The starting design is an antibody Fv directed at a bacterial protein, ribosomal RNA adenine dimethylase phospholipid N-methyltransferase.

Target sequence: MVEWFDWDTARGVVEYGPGTGVFTEGVTRRLHPDAKFFAIERSAELAAITRNRCPDVTVHEESAADVARLCQSAGIDQVDAIICGLPWASFPESLQRSILDATLDVLRPGGQFATFAYWQGVVLPAGVRFSRRLRESFSEVHRSPTVWRNLPPAFVYRCTK

Starting design: VH: EVQLVQSGAEVKKPGSSVKVSCKASGGTSKSLLASWVRQAPGQGLEWMGVIILIFQTPNYAQKFQGRVTITADESTSTAYMELSSLRSEDTAVYYCARWVVDEDLYIEIYWGQGTLVTVSS VL: NFMLTQPHSVSESPGKTVTISCTRSSGSVEKDSYQWYQQRPGSAPTTVIYENNERASGVPDRFSGSIDSSSNSASLTISGLKTEDEADYYCQSLDPPAIAEVFGGGTKLTVL

Predicted structure:
């Protein structure tokens, strides 16, 4: 996931749903020295775990739908890259739409957005609708190869504004 | 365009079983789900169960658990519903429905023409 | 377990707008997706709305679906009512994770 982004030019970076902070570490190793980065995690427990793993990273215990306000507070005018680990399948449609709308509001033209998906989810009606929503929202949407040791197997939607 | 054609009407005695078929034809769209719904005379639609086609995993309404079996053979694009221990209250039109996705990722839900099952002594 | 409650019948004049409600008895209406089916006498159901607000292929723009969290209901709205719209209408929920379905009791629409 994180290898796909253009780290040489990215200066505003946000992570949604870091969980335990595994990708958060990958981001910190790749960030340009001048880049600004924060994570958004609504679970206080998971936010604490991510802060312990990545003590130099700001983690906001809020909704990803509030990303525009959080970017303003962090002095980020436009976001270049968003890394997303949110469990979309567990969200109502209204929340999914709010997060995507907020994402498009902060993401610069040509900005990059990547999000996990599980292969079981894409064969059900809700997963099909989510895939269509991504294609309607972004100018480019591509699937990564399924390469992982995870259970269940997963892939990444790679979206460009 | 997908068309669903169901097997013909049946007359059954109480205590017997019925198996209704539903064959999908036309189109190249990918099927996601096959559902079975019945309608007793003068009544509304009543869900019986569904099968998730890629996993061959059925889920049944609690009312029919233990009496209904839903299967599918995707080599023939045919779904089946079998209802056992028939009673007069099972007299109804039985419908199949398929949830399919087209190449633009829009979902279409197609209905079969219905199969009348009459349970009488 | 929950129920979907629809009015037994609604009526309205040609050219007017009608809204058919589908109220969920427990749990949030936002948990599931909602479909609407039209059934004319002696015919199989046909799909008019799927996934809350998507029109099925060939369904006119005057049919629309919506969700209202405050009343915990889904709604089918038919504007510019025509006599050919006279039918029974059923709402149905689909629980995406469990793949379980619940049907409303149906609403007879009369166009006077």
């Amino acid at each position: 996931m994180v290898e796909w982004f253009d780290w040489d030019t990215a200066r505003g970076v946000v992570e949604y749903g870091p969980g335990t902070g595994v990708f958060t570490e990958g981001v910190t190793r790749r960030l340009h020295p001048d880049a600004k980065f924060f994570a958004i995690e609504r679970s206080a427990e998971l936010a604490a775990i991510t802060r312990n793993r990545c003590p130099d990273v700001t983690v906001h215990e809020e909704s990803a739908a509030d990303v525009a306000r959080l970017c303003q507070s962090a002095g980020i005018d436009q976001v270049d890259a968003i890394i997303c680990g949110l469990p979309w399948a567990s969200f109502p449609e209204s929340l999914q739409r709010s997060i995507l709308d907020a994402t498009l509001d902060v993401l610069r033209p040509g900005g990059q957005f990547a999000t996990f998906a599980y292969w079981q989810g894409v064969v059900l009606p809700a997963g099909v609708r989510f895939s269509r929503r991504l294609r309607e929202s972004f100018s480019e949407v591509h699937r990564s190869p399924t390469v992982w040791r995870n259970l269940p197997p997963a892939f990444v939607y790679r979206c460009t504004k | 365009e997908v068309q669903l054609v169901q097997s013909g009407a049946e007359v059954k005695k109480p205590g017997s079983s019925v198996k209704v078929s539903c064959k999908a034809s036309g189109g190249t769209s990918k099927s996601l789900l096959a559902s079975w719904v019945r309608q007793a005379p003068g009544q509304g639609l009543e869900w019986m169960g569904v099968i998730i086609l890629i996993f061959q995993t059925p889920n049944y309404a609690q009312k029919f658990q233990g009496r209904v079996t839903i299967t599918a053979d995707e080599s023939t694009s045919t779904a089946y519903m079998e209802l056992s221990s028939l009673r007069s209250e099972d007299t109804a039109v039985y419908y199949c429905a398929r949830w399919v996705v087209d190449e633009d990722l829009y979902i279409e839900i197609y209905w079969g023409q219905g199969t009348l099952v009459t349970v009488s002594s | 377990n929950f129920m979907l409650t629809q009015p037994h019948s609604v009526s309205e004049s040609p050219g007017k707008t009608v809204t058919i409600s589908c109220t969920r008895s427990s749990g949030s209406v936002e948990k599931d997706s909602y479909q609407w089916y039209q059934q004319r006498p002696g015919s199989a159901p046909t799909t008019v709305i799927y996934e809350n607000n998507e029109r099925a292929s060939g369904v006119p723009d005057r049919f629309s679906g919506s969700i209202d969290s405050s009343s915990n209901s889904a709604s089918l709205t038919i504007s510019g009512l025509k006599t050919e719209d006279e039918a029974d209408y059923y709402c149905q929920s689909l629980d995406p994770p469990a793949i379980a379905e619940v049907f409303g009791g149906g609403t007879k629409l009369t166009v006077l």

Numbering runs sequentially along each chain and follows no antibody scheme. Binder residues are marked heavy or light, and unmarked residues belong to the target. All structures here are predicted, and every binding outcome is computed from them rather than measured.

The Fv sits over a largely nonpolar, mostly helical stretch from V123 to V128. All three heavy CDRs and light CDR3 gather there, with several side chains converging on P125. Heavy CDR3 continues along the helix to R132, while light CDR2 makes polar contacts with E93, R129 and R132. This design is the first incumbent, the best so far, against which the next variant is judged.

## Step 1: heavy W99M

Computationally, the binder carrying heavy W99M compares unfavorably with the incumbent. The CDR3 tryptophan rests against P125, whereas the methionine variant cannot be placed reliably. A flat aromatic face suits a proline ring, and a flexible chain probably replaces it poorly. Tryptophan stays.

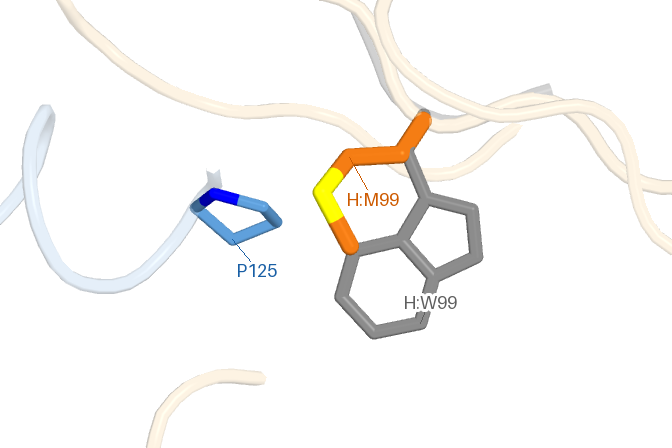
Heavy W99M is laid onto the earlier design's pose, with the old side chain gray, the new one orange and target P125 blue. Each close-up shows one of several predicted models, with close polar atoms joined by dashes; the text goes by what most predictions agree on, which may be fewer bonds.

## Step 2: light P96D

With light P96D, predicted affinity for the target improves. The CDR3 proline lies against A126, and aspartate keeps that contact while adding a hydrogen bond to the A126 backbone. A short carboxylate is well suited to the exposed amides near the start of a helix, which may explain the gain.

Elsewhere, light E30 gains a backbone hydrogen bond with E93 and light S33 bonds to R129, while light CDR2 gives up some of its polar contacts. This variant becomes the incumbent.

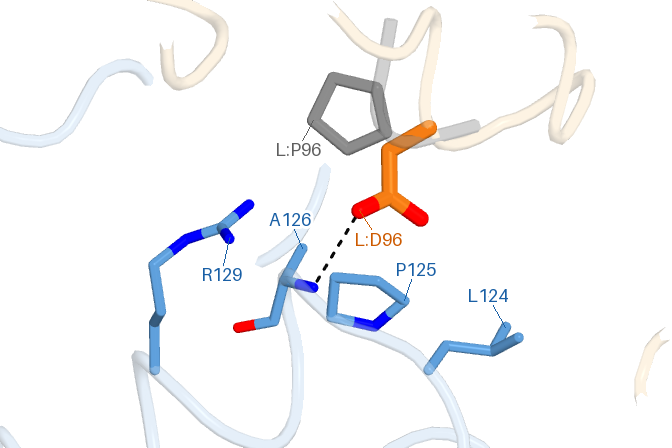
Light P96D is shown with target L124, P125, A126 and R129.

## Step 3: light D96V

Light D96V is predicted to make the Fv a far looser binder than the incumbent. No dependable pose emerges for the variant. Valine's side chain cannot reproduce the hydrogen bond to the A126 backbone, which supports the inference that this polar contact matters. Aspartate is retained.

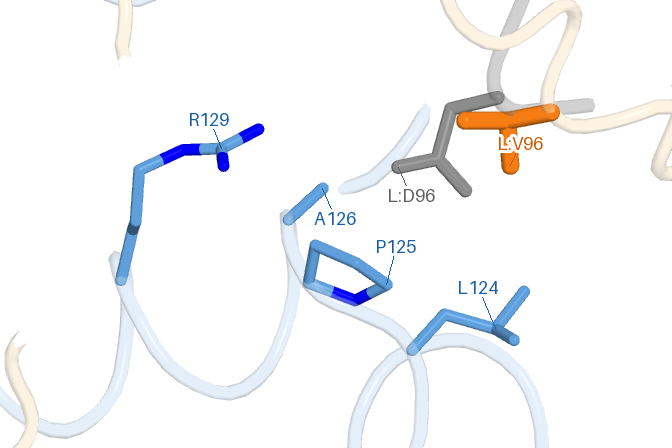
Light D96V appears beside target L124, P125, A126 and R129.

## Step 4: light K31W

For the light K31W variant, we would expect binding on par with the incumbent's. The CDR1 lysine only grazes P92, while tryptophan spreads across S90, F91 and P92. However, the hydrogen bond from light S33 to R129 disappears, perhaps offsetting the added packing. The substitution is not kept.

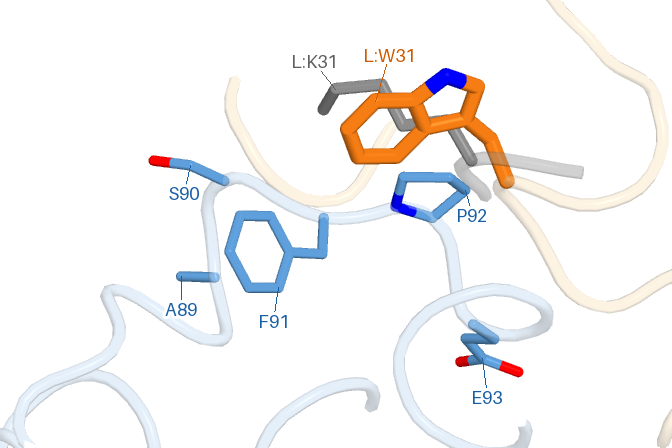
Light K31W is shown with the target stretch from A89 to E93.

## Step 5: light S33F

With light S33F in place, predicted binding stays level. Serine's hydrogen bond to R129 gives way to a ring lying against E93 and R129, and heavy I107 also reaches R129. Packing along the stems of these charged residues seems a roughly even trade for the polar contact. Serine remains.

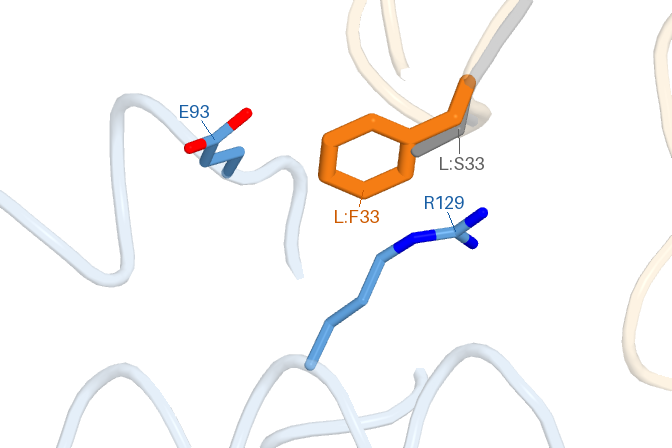
Light S33F is shown with target E93 and R129.

## Step 6: heavy L105W and light L94F

On this prediction, heavy L105W together with light L94F would make binding stronger. In heavy CDR3, tryptophan preserves leucine's backbone hydrogen bond to R132 and its packing with R132 and R135, but loses S131. In light CDR3, phenylalanine covers L124 as well as P125. Light E30, K31 and D96 also settle against P92, S90 and L124, respectively.

Aromatic rings are plausible partners for both the arginines and the nonpolar patch, but neither substitution is tested alone, so the credit cannot be divided. Both pass into the new incumbent.

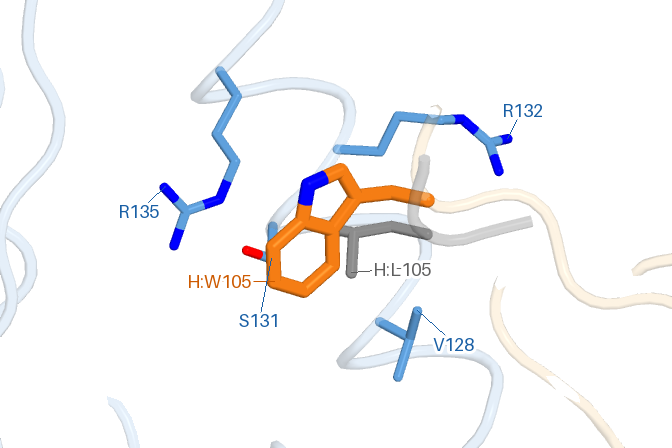
Heavy L105W is shown with target V128, S131, R132 and R135.

## Step 7: heavy Y106G and light E30S

Computationally, the binder carrying heavy Y106G and light E30S binds much less favorably than the incumbent. Tyrosine lies along R132, which glycine scarcely reaches. At light 30, serine keeps the backbone bond with E93 but loses glutamate's packing against P92 and hydrogen bond to S94. Light K31 also leaves S90. Two parts of the interface thin out together, and either could account for the drop. The pair is discarded.

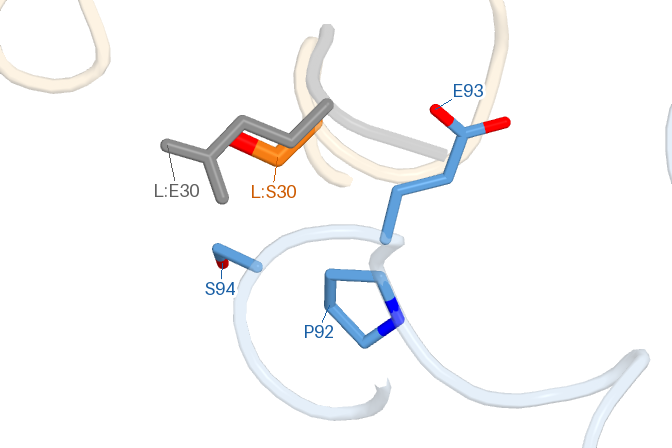
Light E30S appears beside target P92, E93 and S94.

## Step 8: light S33Q

After light S33Q, predicted affinity is maintained. Glutamine still lies against R129, but its hydrogen bond goes to E93 instead. R129 gains a salt bridge from light E51 and packing from heavy I107, while light E30 and K31 lose their packing against P92 and S90. The changes appear to balance, and the incumbent stands.

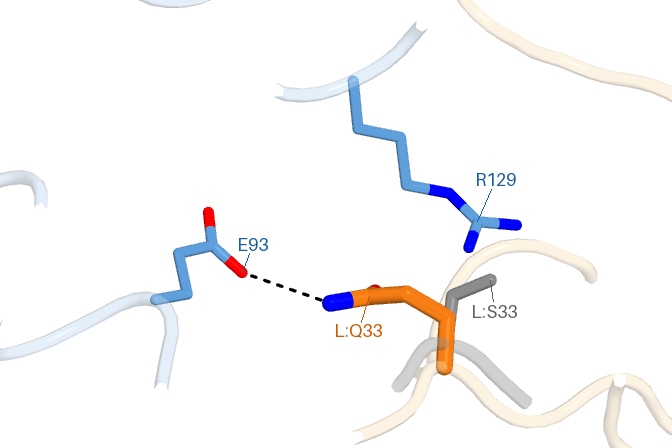
Light S33Q is shown with target E93 and R129.

## Step 9: heavy Y106N and light E51R

Heavy Y106N with light E51R is predicted to give a far looser binder. In the incumbent, the tyrosine lies against R132, and the light CDR2 glutamate touches R129 and forms a salt bridge with R132. The variant's placement is too uncertain to assign contacts. An arginine facing two target arginines probably brings repulsion, although the loss of the tyrosine ring may also contribute. Neither substitution is kept.

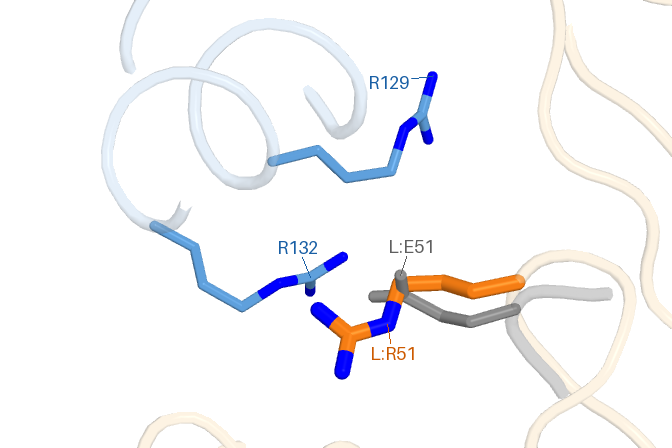
Light E51R is laid onto the earlier design's pose, beside target R129 and R132.

## Step 10: heavy I107L and light D96Y

For the variant with heavy I107L and light D96Y, we would expect much weaker binding than the incumbent's. Leucine keeps P125 but loses V128, from which heavy L32 and V101 also withdraw. Tyrosine retains L124 and A126 and extends to A89 and G121, yet forfeits the hydrogen bond to the A126 backbone. The wider reach apparently cannot repay these losses, and the pair is dropped.

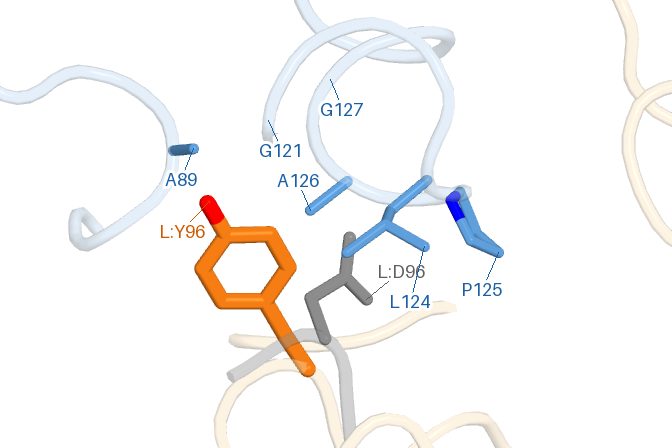
Light D96Y is shown with target A89, G121 and L124 through G127.

## Step 11: light K31D and light F94D

With light K31D and light F94D in place, predicted binding falls sharply. Light 31 trades its contact with S90 for packing against P92 and hydrogen bonds with E93 and S94, but light E30 loses its own hold on P92 and S94. Light 94 leaves L124 and P125 for a salt bridge with R129, and light D96 also loses L124.

Uncovering the nonpolar patch plausibly costs more than the salt bridge returns, though the two effects are not separated. The incumbent is unchanged.

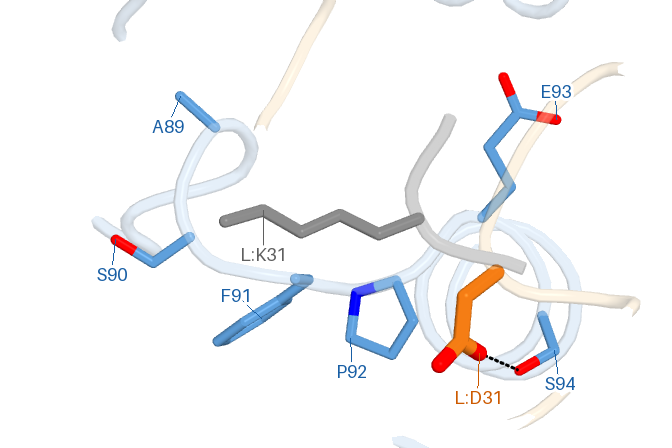
Light K31D is shown with the target stretch from A89 to S94.

## Step 12: heavy Y106D and light S28D

On this prediction, heavy Y106D with light S28D would make binding weaker. Heavy 106 exchanges its packing against R132 for a salt bridge, and light K31 loses S90. Light 28 only brushes P92 before and after. The contacts point toward heavy 106 without proving it responsible: a carboxylate is costly to desolvate, and nearby E136 may repel it. Both substitutions are set aside.

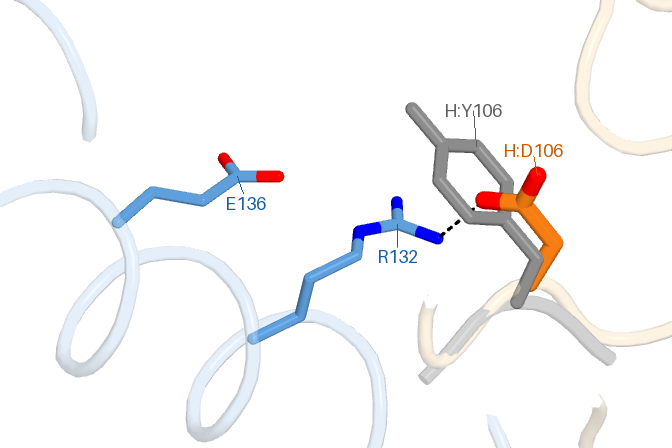
Heavy Y106D appears with target R132 and E136.

## Step 13: heavy I107L and heavy I109V

Computationally, the binder carrying heavy I107L and heavy I109V binds comparably to the incumbent. Leucine again keeps P125 and loses V128, and heavy L32 also loses V128. Heavy 109 has no lasting target contact as either residue. Because heavy I107L is tolerated here, light D96Y becomes the likelier cause of the large drop in step 10. Both isoleucines stay.

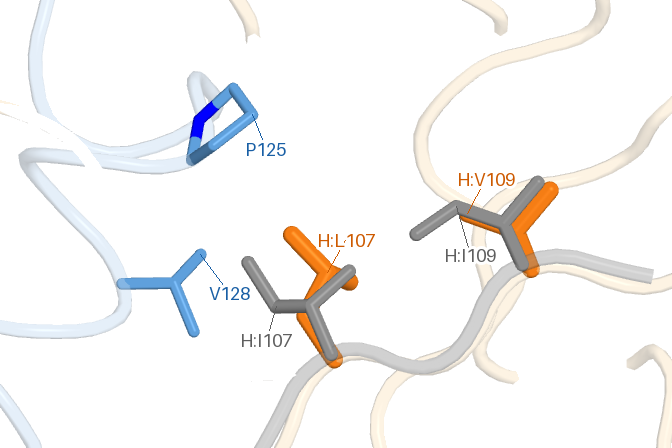
Heavy I107L and heavy I109V are shown with target P125 and V128.

## Step 14: heavy Y106R

With heavy Y106R, predicted affinity holds steady. Arginine lies against R132 as tyrosine does, despite bringing like charges close. Its long stem and flat guanidinium group may stand in for the ring. All variants with a small residue here fare worse, albeit with a second substitution, which suggests that packing matters more than charge. Tyrosine is retained.

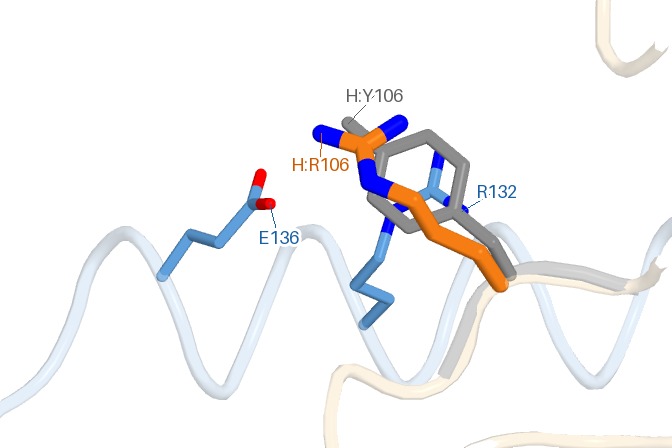
Heavy Y106R is shown with target R132 and E136.

## Step 15: light E30D

Light E30D is predicted to make the Fv a tighter binder than the incumbent. Aspartate preserves the contact with P92, the backbone bond with E93 and the hydrogen bond to S94. It adds packing against E93 and S94 and a hydrogen bond to the S94 backbone. Since the charge is unchanged, the gain probably comes from a shorter side chain fitting the start of this helix more closely. The substitution is adopted.

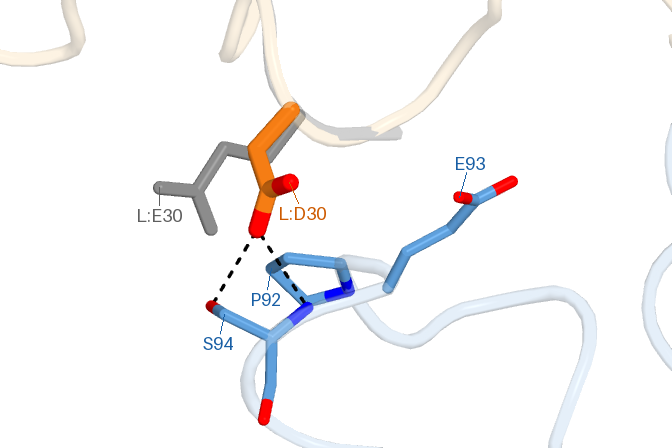
Light E30D appears beside target P92, E93 and S94.

## The resulting design

The best design of the series carries heavy L105W and light E30D, L94F and P96D. Its predicted binding ranks far above the starting design's, and its modelled interface is moderately confident.

Final design: VH: EVQLVQSGAEVKKPGSSVKVSCKASGGTSKSLLASWVRQAPGQGLEWMGVIILIFQTPNYAQKFQGRVTITADESTSTAYMELSSLRSEDTAVYYCARWVVDEDWYIEIYWGQGTLVTVSS VL: NFMLTQPHSVSESPGKTVTISCTRSSGSVDKDSYQWYQQRPGSAPTTVIYENNERASGVPDRFSGSIDSSSNSASLTISGLKTEDEADYYCQSFDDPAIAEVFGGGTKLTVL

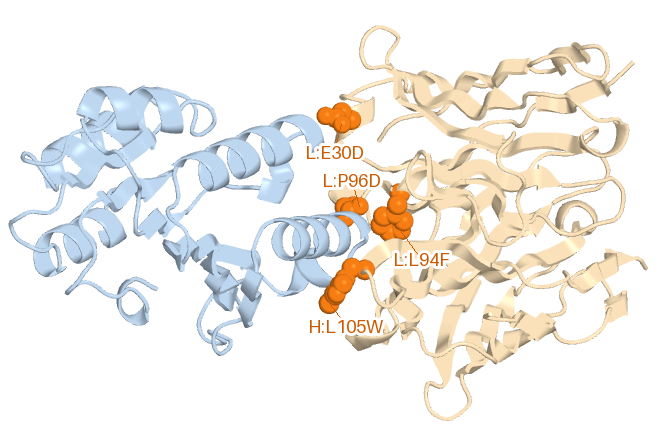
The whole final complex shows the target in pale blue, the binder in pale orange and the side chains that differ from the start as orange spheres.

## What the target wants

The predictions favor nonpolar cover over V123 to V128, with the aromatic rings of heavy W99 and light F94 meeting P125. They favor aspartates at light 30 and light 96, where a short carboxylate can reach the backbone of S94 or A126. Along R132 and R135, they favor large side chains with flat faces: tyrosine or arginine at heavy 106, and tryptophan at heavy 105, whose benefit is seen only jointly with light F94. Glutamate at light 51 supplies a countercharge nearby.

Light 31, light 33, heavy 107 and heavy 109 accept some changes without predicted gain. The substitutions to avoid are methionine at heavy 99 and valine at light 96 and, on the less direct evidence of paired changes, tyrosine at light 96, aspartate at light 94, arginine at light 51, serine at light 30 and small residues at heavy 106.